Biochemist: The target is an HTH arsR-type domain-containing protein from Actinomycetes.

Target sequence: MSGYAVHMASRTSTELVHPDVADLDFATVLAALGDPVRLAIVARLADADPAVGLACTTFALPVSKSTQSGHFRTLREAGIIRQRDEGTRRYNSLRRTDLDARFPGLLTLAIPQGRKVIENWCER

Starting binder: MLLEEALEVVKKYGGDRKKLLEALKELRKALGLEIIEEDIDEDKGYFDVFFEYEDEEWALEARIVDPNGEIKVEASIYSWDDQ

The two are predicted to dock like this:
């Protein structure tokens, strides 16, 4: 078996924790969305194929890698995104169906605001 | 050679912050990692290292979590370079 990447496959001492849909808390979700970087992450994920998601490196965020990792953790623990490890990579996807069921209209407001943040970063 | 052993070393120290830091320094040295970025916060209990290995970027993330008074280390290694 020749696989440095296989031996380095994503591992945690415990499974990544995601809140159940019934346990999503509105104040926690709002606090997690109260950051322009996290809004931009949500907007990027809203345009991705939810079955595939986006790997962490595809986000060209204007922050350090450690800060970016912290943003993903905040979104995961609030229940806004789902992270899954597949092979050597960690993929992120938006929990759109869950959020739409619990907080109708929330993403309809949040996604356009995240797109504005992205547009401001990409000014020509 | 050493990335699985590296993860086991991180788990082994069980939240002793001084020993965890020392072990992670020795891990860097033993693996010969080319460090891109590090963020270590002993007060918050995390160690994030981003490094290059065989022309790919990787993340090693370790957290000291203390649910119900039991200190655990949650550690992950995964590719940061999506090709």
């Amino acid at each position: 078996m020749s696989g440095y990447a296989v031996h380095m496959a994503s591992r945690t001492s415990t499974e990544l924790v995601h809140p159940d849909v019934a346990d999503l808390d509105f104040a926690t979700v709002l606090a997690a969305l109260g950051d322009p970087v996290r809004l931009a992450i949500v907007a990027r994920l809203a345009d991705a194929d939810p079955a595939v998601g986006l790997a962490c490196t595809t986000f060209a965020l204007p922050v350090s890698k450690s800060t970016q990792s912290g943003h993903f953790r905040t979104l995961r623990e609030a229940g806004i995104i789902r992270q899954r490890d597949e092979g050597t990579r960690r993929y992120n996807s938006l929990r759109r169906t869950d959020l739409d069921a619990r907080f109708p209209g929330l993403l309809t407001l949040a996604i356009p605001q995240g797109r504005k943040v992205i547009e401001n970063w990409c000014e020509r | 050679m050493l990335l699985e052993e590296a993860l086991e070393v991180v788990k082994k120290y069980g939240g002793d912050r001084k020993k965890l830091l020392e072990a992670l320094k020795e891990l860097r040295k033993a693996l010969g990692l080319e460090i891109i970025e590090e963020d270590i916060d002993e007060d918050k209990g995390y160690f994030d290292v981003f490094f290059e290995y065989e022309d790919e970027e990787w993340a090693l993330e370790a957290r000291i979590v203390d649910p119900n008074g039991e200190i655990k280390v949650e550690a992950s290694i995964y590719s940061w370079d999506d090709q």

Structural biologist: Both the complexes and the effects on binding are computed, not measured.

Biochemist: What happens with E4→D, F50→L, E74→A and D82→E in the binder?

Structural biologist: Predicted binding is much weaker, with no reliable pose. In the starting design, F50 in strand 2 rests on target K65 and S66, and loop residue D82 forms a salt bridge with target R89. E4 and E74 contribute little contact. Leucine may not fill the ring's place, but no replacement is tested alone.

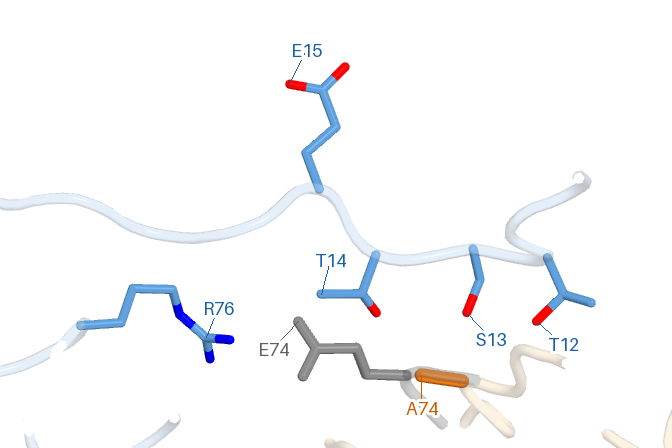
Binder E74→A near target T14, E15 and R76, with the old side chain gray, the new one orange and the target blue. Each close-up shows one of several predicted models, with close polar atoms joined by dashes; the text goes by what most predictions agree on, which may be fewer bonds.

Biochemist: And Y46→Q, W80→H and D82→S?

Structural biologist: This mutant ranks about the same, so the starting design stays. Binder W80 lies against target C56, K65 and Q68, whereas the smaller histidine only grazes that area. Serine gives up the salt bridge to target R89, and Q46 brushes target S66. New packing between binder E57 and target K65 may offset the losses.

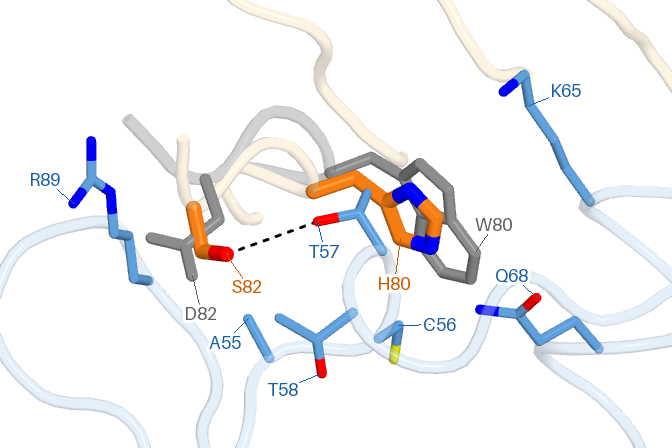
Binder W80→H and D82→S with target C56, K65, Q68 and R89.

Biochemist: What about K11→L, E37→A, F51→L and S76→F?

Structural biologist: Computed binding goes down, and the placement becomes uncertain. Binder E37, in strand 1, hydrogen-bonds to target S64 and the backbone of K65 and S66. Binder S76, in strand 4, hydrogen-bonds to target R90. Neither new side chain can make such bonds, a plausible cause since the other two positions have no lasting contact.

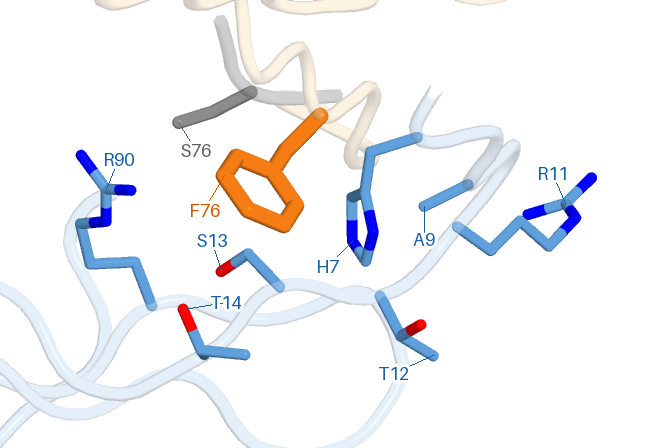
Binder S76→F with target R11, T12, S13 and R90.

Biochemist: How do E37→T, A75→Q, S79→D and D81→S fare?

Structural biologist: They rank worse, without a dependable pose. Threonine is probably too short to reproduce E37's hydrogen bonds. Binder S79 pairs with target T88 through the backbone, which aspartate could also do, while A75 and D81 only skim the target.

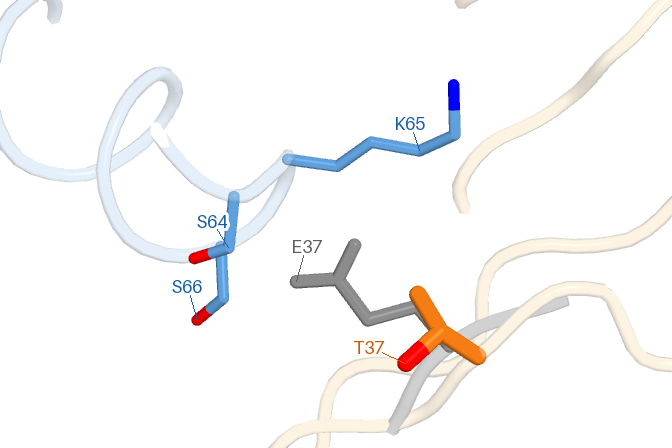
Binder E37→T, overlaid on the earlier pose, with target S64, K65 and S66.

Biochemist: Take L7→F, Y46→K, F50→M and S76→V.

Structural biologist: The predicted effect is strongly negative, and no convincing complex forms. The mutant removes both the ring resting on target K65 and S66 and the hydroxyl bonding to target R90. Either could matter, as binder L7 and Y46 have little contact to lose.

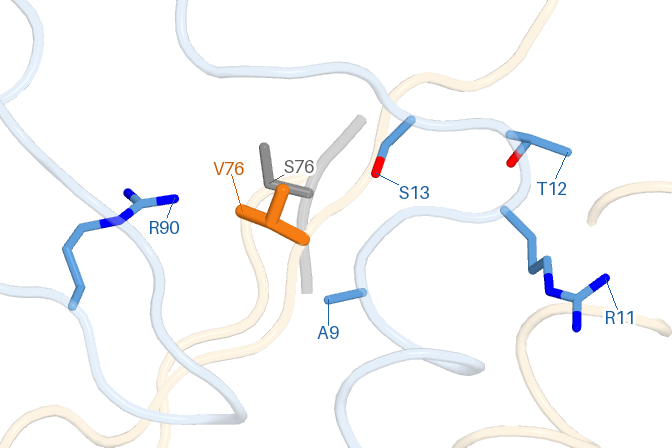
Binder S76→V with target T12, S13 and R90.

Biochemist: What do I77→L and Y78→V do in strand 4?

Structural biologist: They are predicted to weaken binding, leaving the pose in doubt. Binder I77 just reaches target R11, but Y78 lies against target R90. An aromatic ring offers arginine a broad face that valine lacks, which may explain the drop.

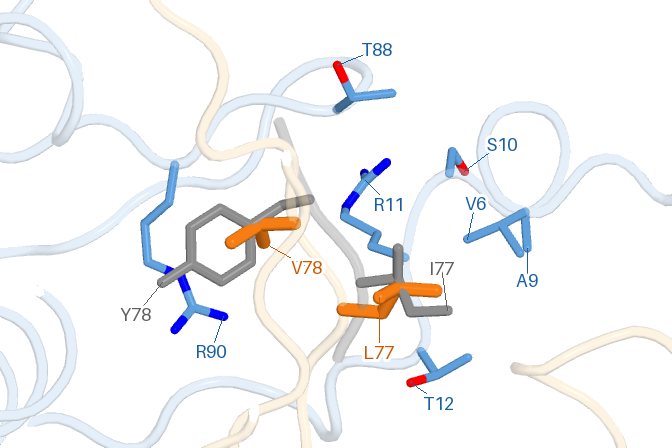
Binder I77→L and Y78→V with target R11, T12 and R90.

Biochemist: And R63→H, E74→M, S79→D and D82→Y?

Structural biologist: Computed binding goes up, making this the best design so far. Binder R63, in strand 3, sits against the likewise positive target R73, so histidine probably relieves repulsion. Y82 trades the salt bridge for a backbone hydrogen bond to target R90 while still packing on R89. D79 keeps the backbone pairing with target T88, and M74 grazes target E15 and V17. The pose shifts, bringing binder Y46 to target R73 and E77, and binder L7 to target T12. All four carry forward, their separate shares unknown.

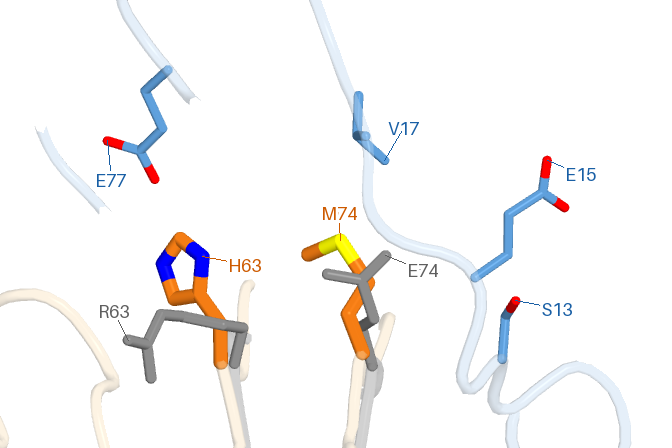
Binder R63→H and E74→M, with the old binder overlaid on the new pose, near target E15, V17 and E77.

Biochemist: From there, what about E37→D, Y46→H, Y78→A and Y82→N?

Structural biologist: That mutant ranks far worse and cannot be placed reliably. It removes three tyrosines that lie against target R73, R90 and R89, respectively. It also shortens the acid reaching target S64 to S66, so several losses may add up.

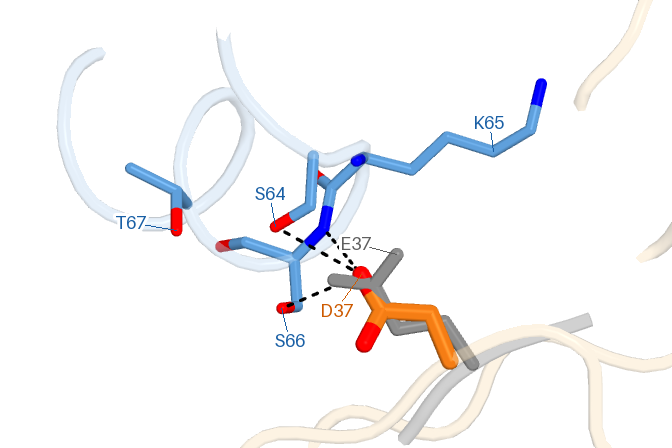
Binder E37→D with target S64, K65 and S66.

Biochemist: How about F50→V, Y78→F and D79→E?

Structural biologist: Predicted binding falls sharply, with no trustworthy pose. Binder F50 now covers target K65, S66 and S69, a patch valine probably cannot span. The other replacements are chemically milder, though neither can be cleared.

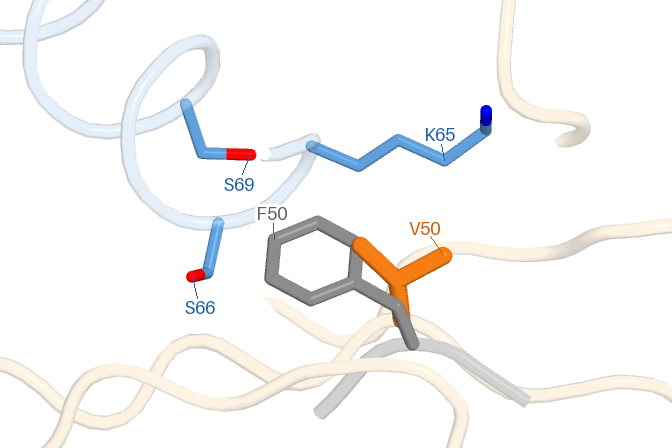
Binder F50→V with target K65, S66 and S69.

Biochemist: What comes of W58→Y, M74→S and Y82→V?

Structural biologist: The predicted effect is negative. In a shifted pose, position 58 in strand 3 loses its packing on target T88, and S74 has no lasting contact. V82 still meets target R89 but loses the backbone bond to R90. Binder S76 also lets go of target D85, so the interface appears to loosen in several places.

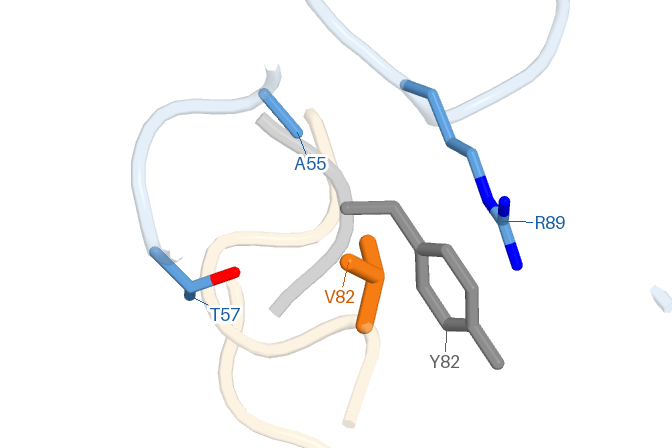
Binder Y82→V, with the old binder overlaid on the new pose, near target A55, T57 and R89.

Biochemist: And E37→H, E61→N, W80→E and Q83→D?

Structural biologist: Computed binding drops steeply, and the pose is unresolved. Binder E61, in strand 3, hydrogen-bonds to target S69 and forms a salt bridge with R90, which neutral asparagine cannot do. E37's carboxylate also goes, along with W80's ring against target K65 and Q68. Any of these could contribute.

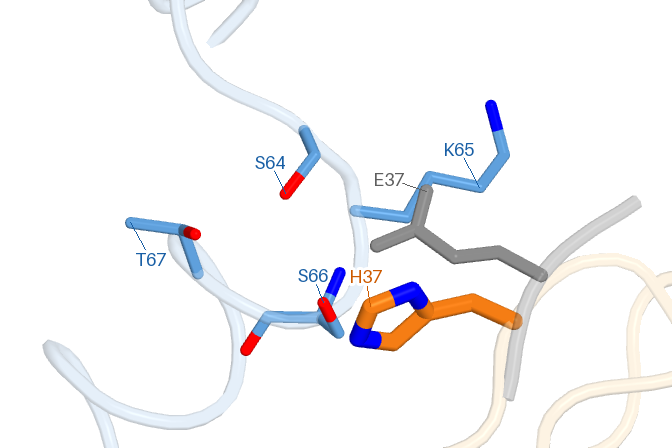
Binder E37→H, overlaid on the earlier pose, with target S64, K65 and S66.

Biochemist: What about L3→M and L7→Q in helix 1, with E61→R?

Structural biologist: They rank much worse, with no settled binding mode. Arginine puts a positive charge where E61 pairs with target R90, making repulsion a likely cause. Losing L7's packing on target T12 may add to it.

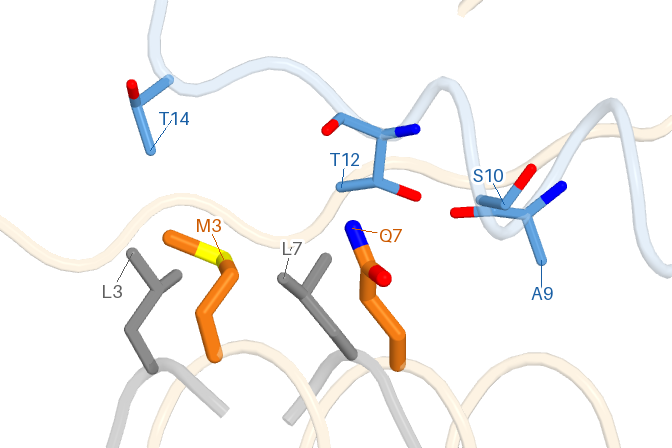
Binder L3→M and L7→Q, overlaid on the earlier pose, near target A9, S10, T12 and T14.

Biochemist: Take A75→N and W80→D.

Structural biologist: The pair is predicted to weaken binding greatly, and the placement is unreliable. Binder A75 lies beside target T12 to T14, where a larger side chain may fit poorly. Aspartate removes the ring against target K65 and Q68. The earlier mutant with histidine there held level, so an acid may be less acceptable than a smaller ring.

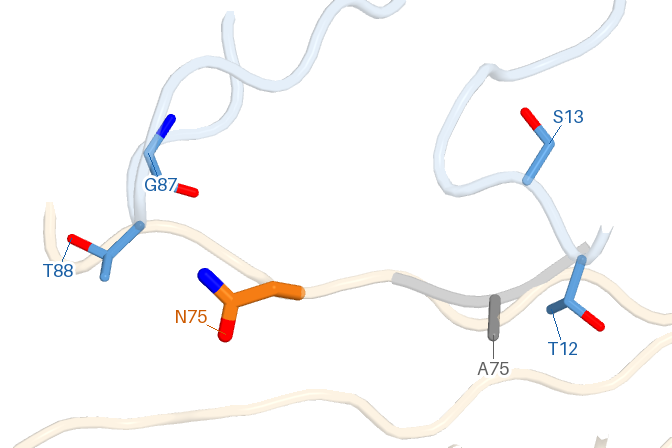
Binder A75→N, overlaid on the earlier pose, with target T12, S13, G87 and T88.

Biochemist: How do I35→L, F47→L, W58→Y and P67→V fare?

Structural biologist: Predicted binding is stronger, and this becomes the best design so far. V67, in strand 3, gains hydrophobic packing on target V17, which proline lacks. Y58 retains the contact with target T88, and positions 35 and 47 make no lasting contact. The pose shifts, costing binder L7 its packing and Y46 its hydrogen bond. W58→Y also appears in a poorer mutant, so it cannot simply be credited.

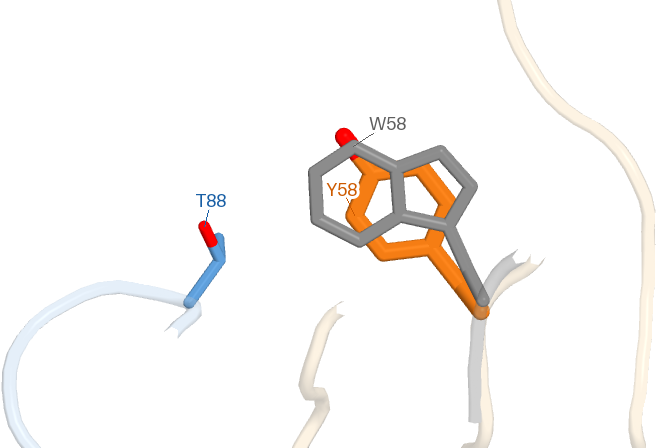
Binder W58→Y with target T88.

Biochemist: And D66→N with V73→L?

Structural biologist: This ranks better and takes over as the best design so far. N66 makes no steady contact, and L73 grazes target T14 instead of H7 and S10. The benefit may come through the shifted pose: binder A75 gains a backbone hydrogen bond to target T14, H63 packs on target R73, and L7 returns to target T12.

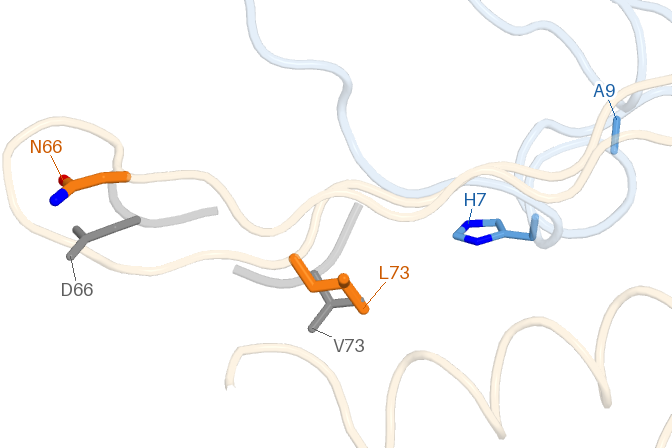
Binder D66→N and V73→L near target H7 and A9.

Biochemist: What about R28→K in helix 2, K44→E in a loop and I71→P in strand 4?

Structural biologist: The predicted effect is positive, so all three join the best design so far. None holds a contact with the target before or after, leaving the cause unclear. Elsewhere, binder K11 meets target T14, H63 hydrogen-bonds to target R76, and binder K72 replaces V67 against target V17.

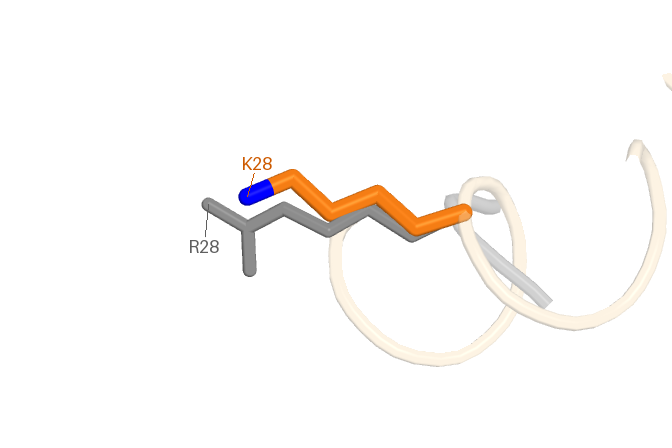
Binder R28→K, with no target residue close enough to draw.

Biochemist: What happens with E57→Q, Y58→S, H63→W and D79→Q?

Structural biologist: Computed binding goes far down, and no credible pose emerges. Glutamine cannot keep E57's salt bridge to target K65, and serine offers target T88 less surface. Tryptophan may also crowd H63's place among target R73, R76 and E77.

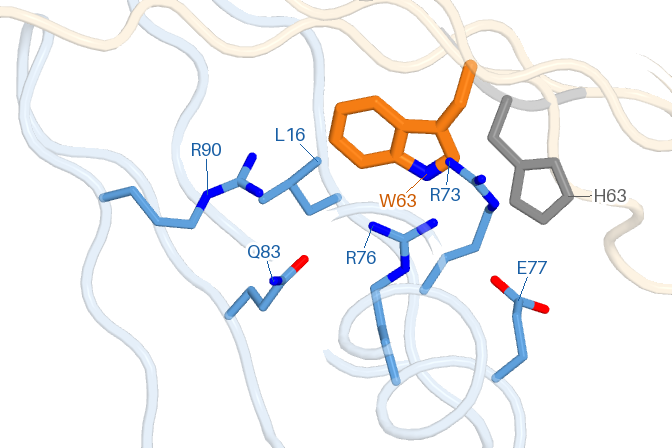
Binder H63→W, overlaid on the earlier pose, with target R73, R76 and E77.

Biochemist: And E37→D, E57→Y, A75→V and S76→T?

Structural biologist: The mutant ranks far worse. In its shifted pose, the shorter D37 bonds only to target S66, losing S64 and K65, and Y57 loses the salt bridge to target K65. V75 pairs with target S13 instead of T14, while T76 keeps target R90 but loses D85. Even modest shape changes seem to disturb this network.

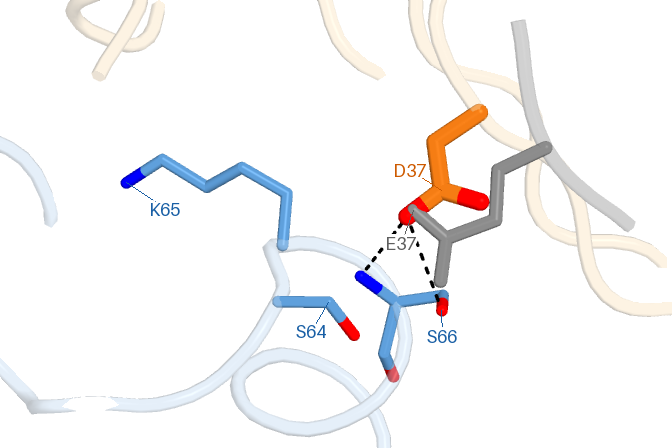
Binder E37→D with target S64, K65 and S66.

Biochemist: How about A75→S and Y82→W?

Structural biologist: Predicted binding is weaker. S75 preserves the bonds to target T14. W82 packs on target R89 and Y91 but loses the backbone bond to R90, and binder L7, K11 and K72 lose packing on target S13, T14 and V17, respectively. The larger ring apparently does not compensate.

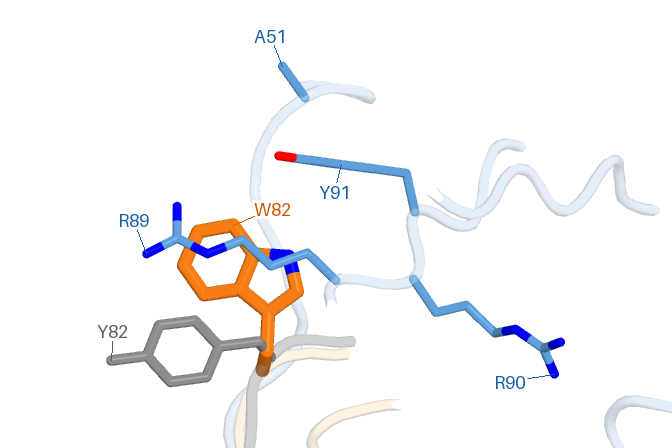
Binder Y82→W with target R89, R90 and Y91.

Biochemist: Which design comes out best overall?

Structural biologist: The one completed by R28→K, K44→E and I71→P. It ranks far better than the start, with a confidently predicted interface.

Final binder: MLLEEALEVVKKYGGDRKKLLEALKELKKALGLELIEEDIDEDEGYLDVFFEYEDEEYALEAHIVNVNGEPKLMASIYDWDYQ

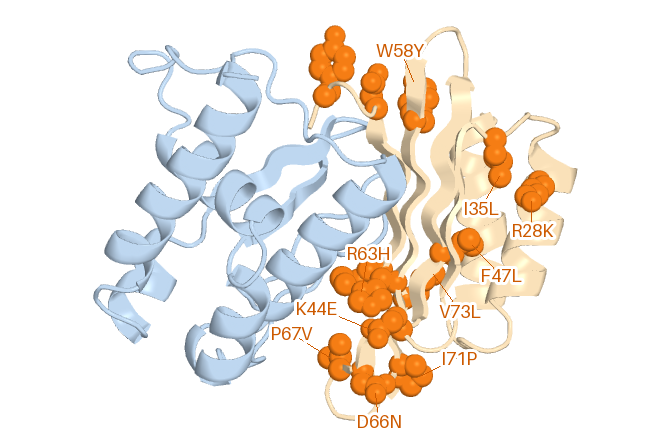
The final complex, with the target pale blue, the binder pale orange and side chains that differ from the start as orange spheres.

Biochemist: So what does this target want from a binder?

Structural biologist: The predictions favor glutamates at binder 37, for target S64 to S66, at 57, for target K65, and at 61, for target S69 and R90. They favor aromatic rings against the target's long basic side chains: binder F50 and W80 at target K65, and binder Y46, Y78 and Y82 at target R73, R90 and R89. Histidine suits binder 63, beside target R73 and R76.

Strand 4 supplies backbone bonds to target T12, T14 and T88, and does best with small residues at binder A75 and S76, the serine bonding to target D85 and R90.

The predictions argue against shortening E37, removing the ring at 50, enlarging 75 or 76, putting acids at 80, and placing positive charges opposite the target's arginines. Because replacements always come in groups, these preferences remain inferences.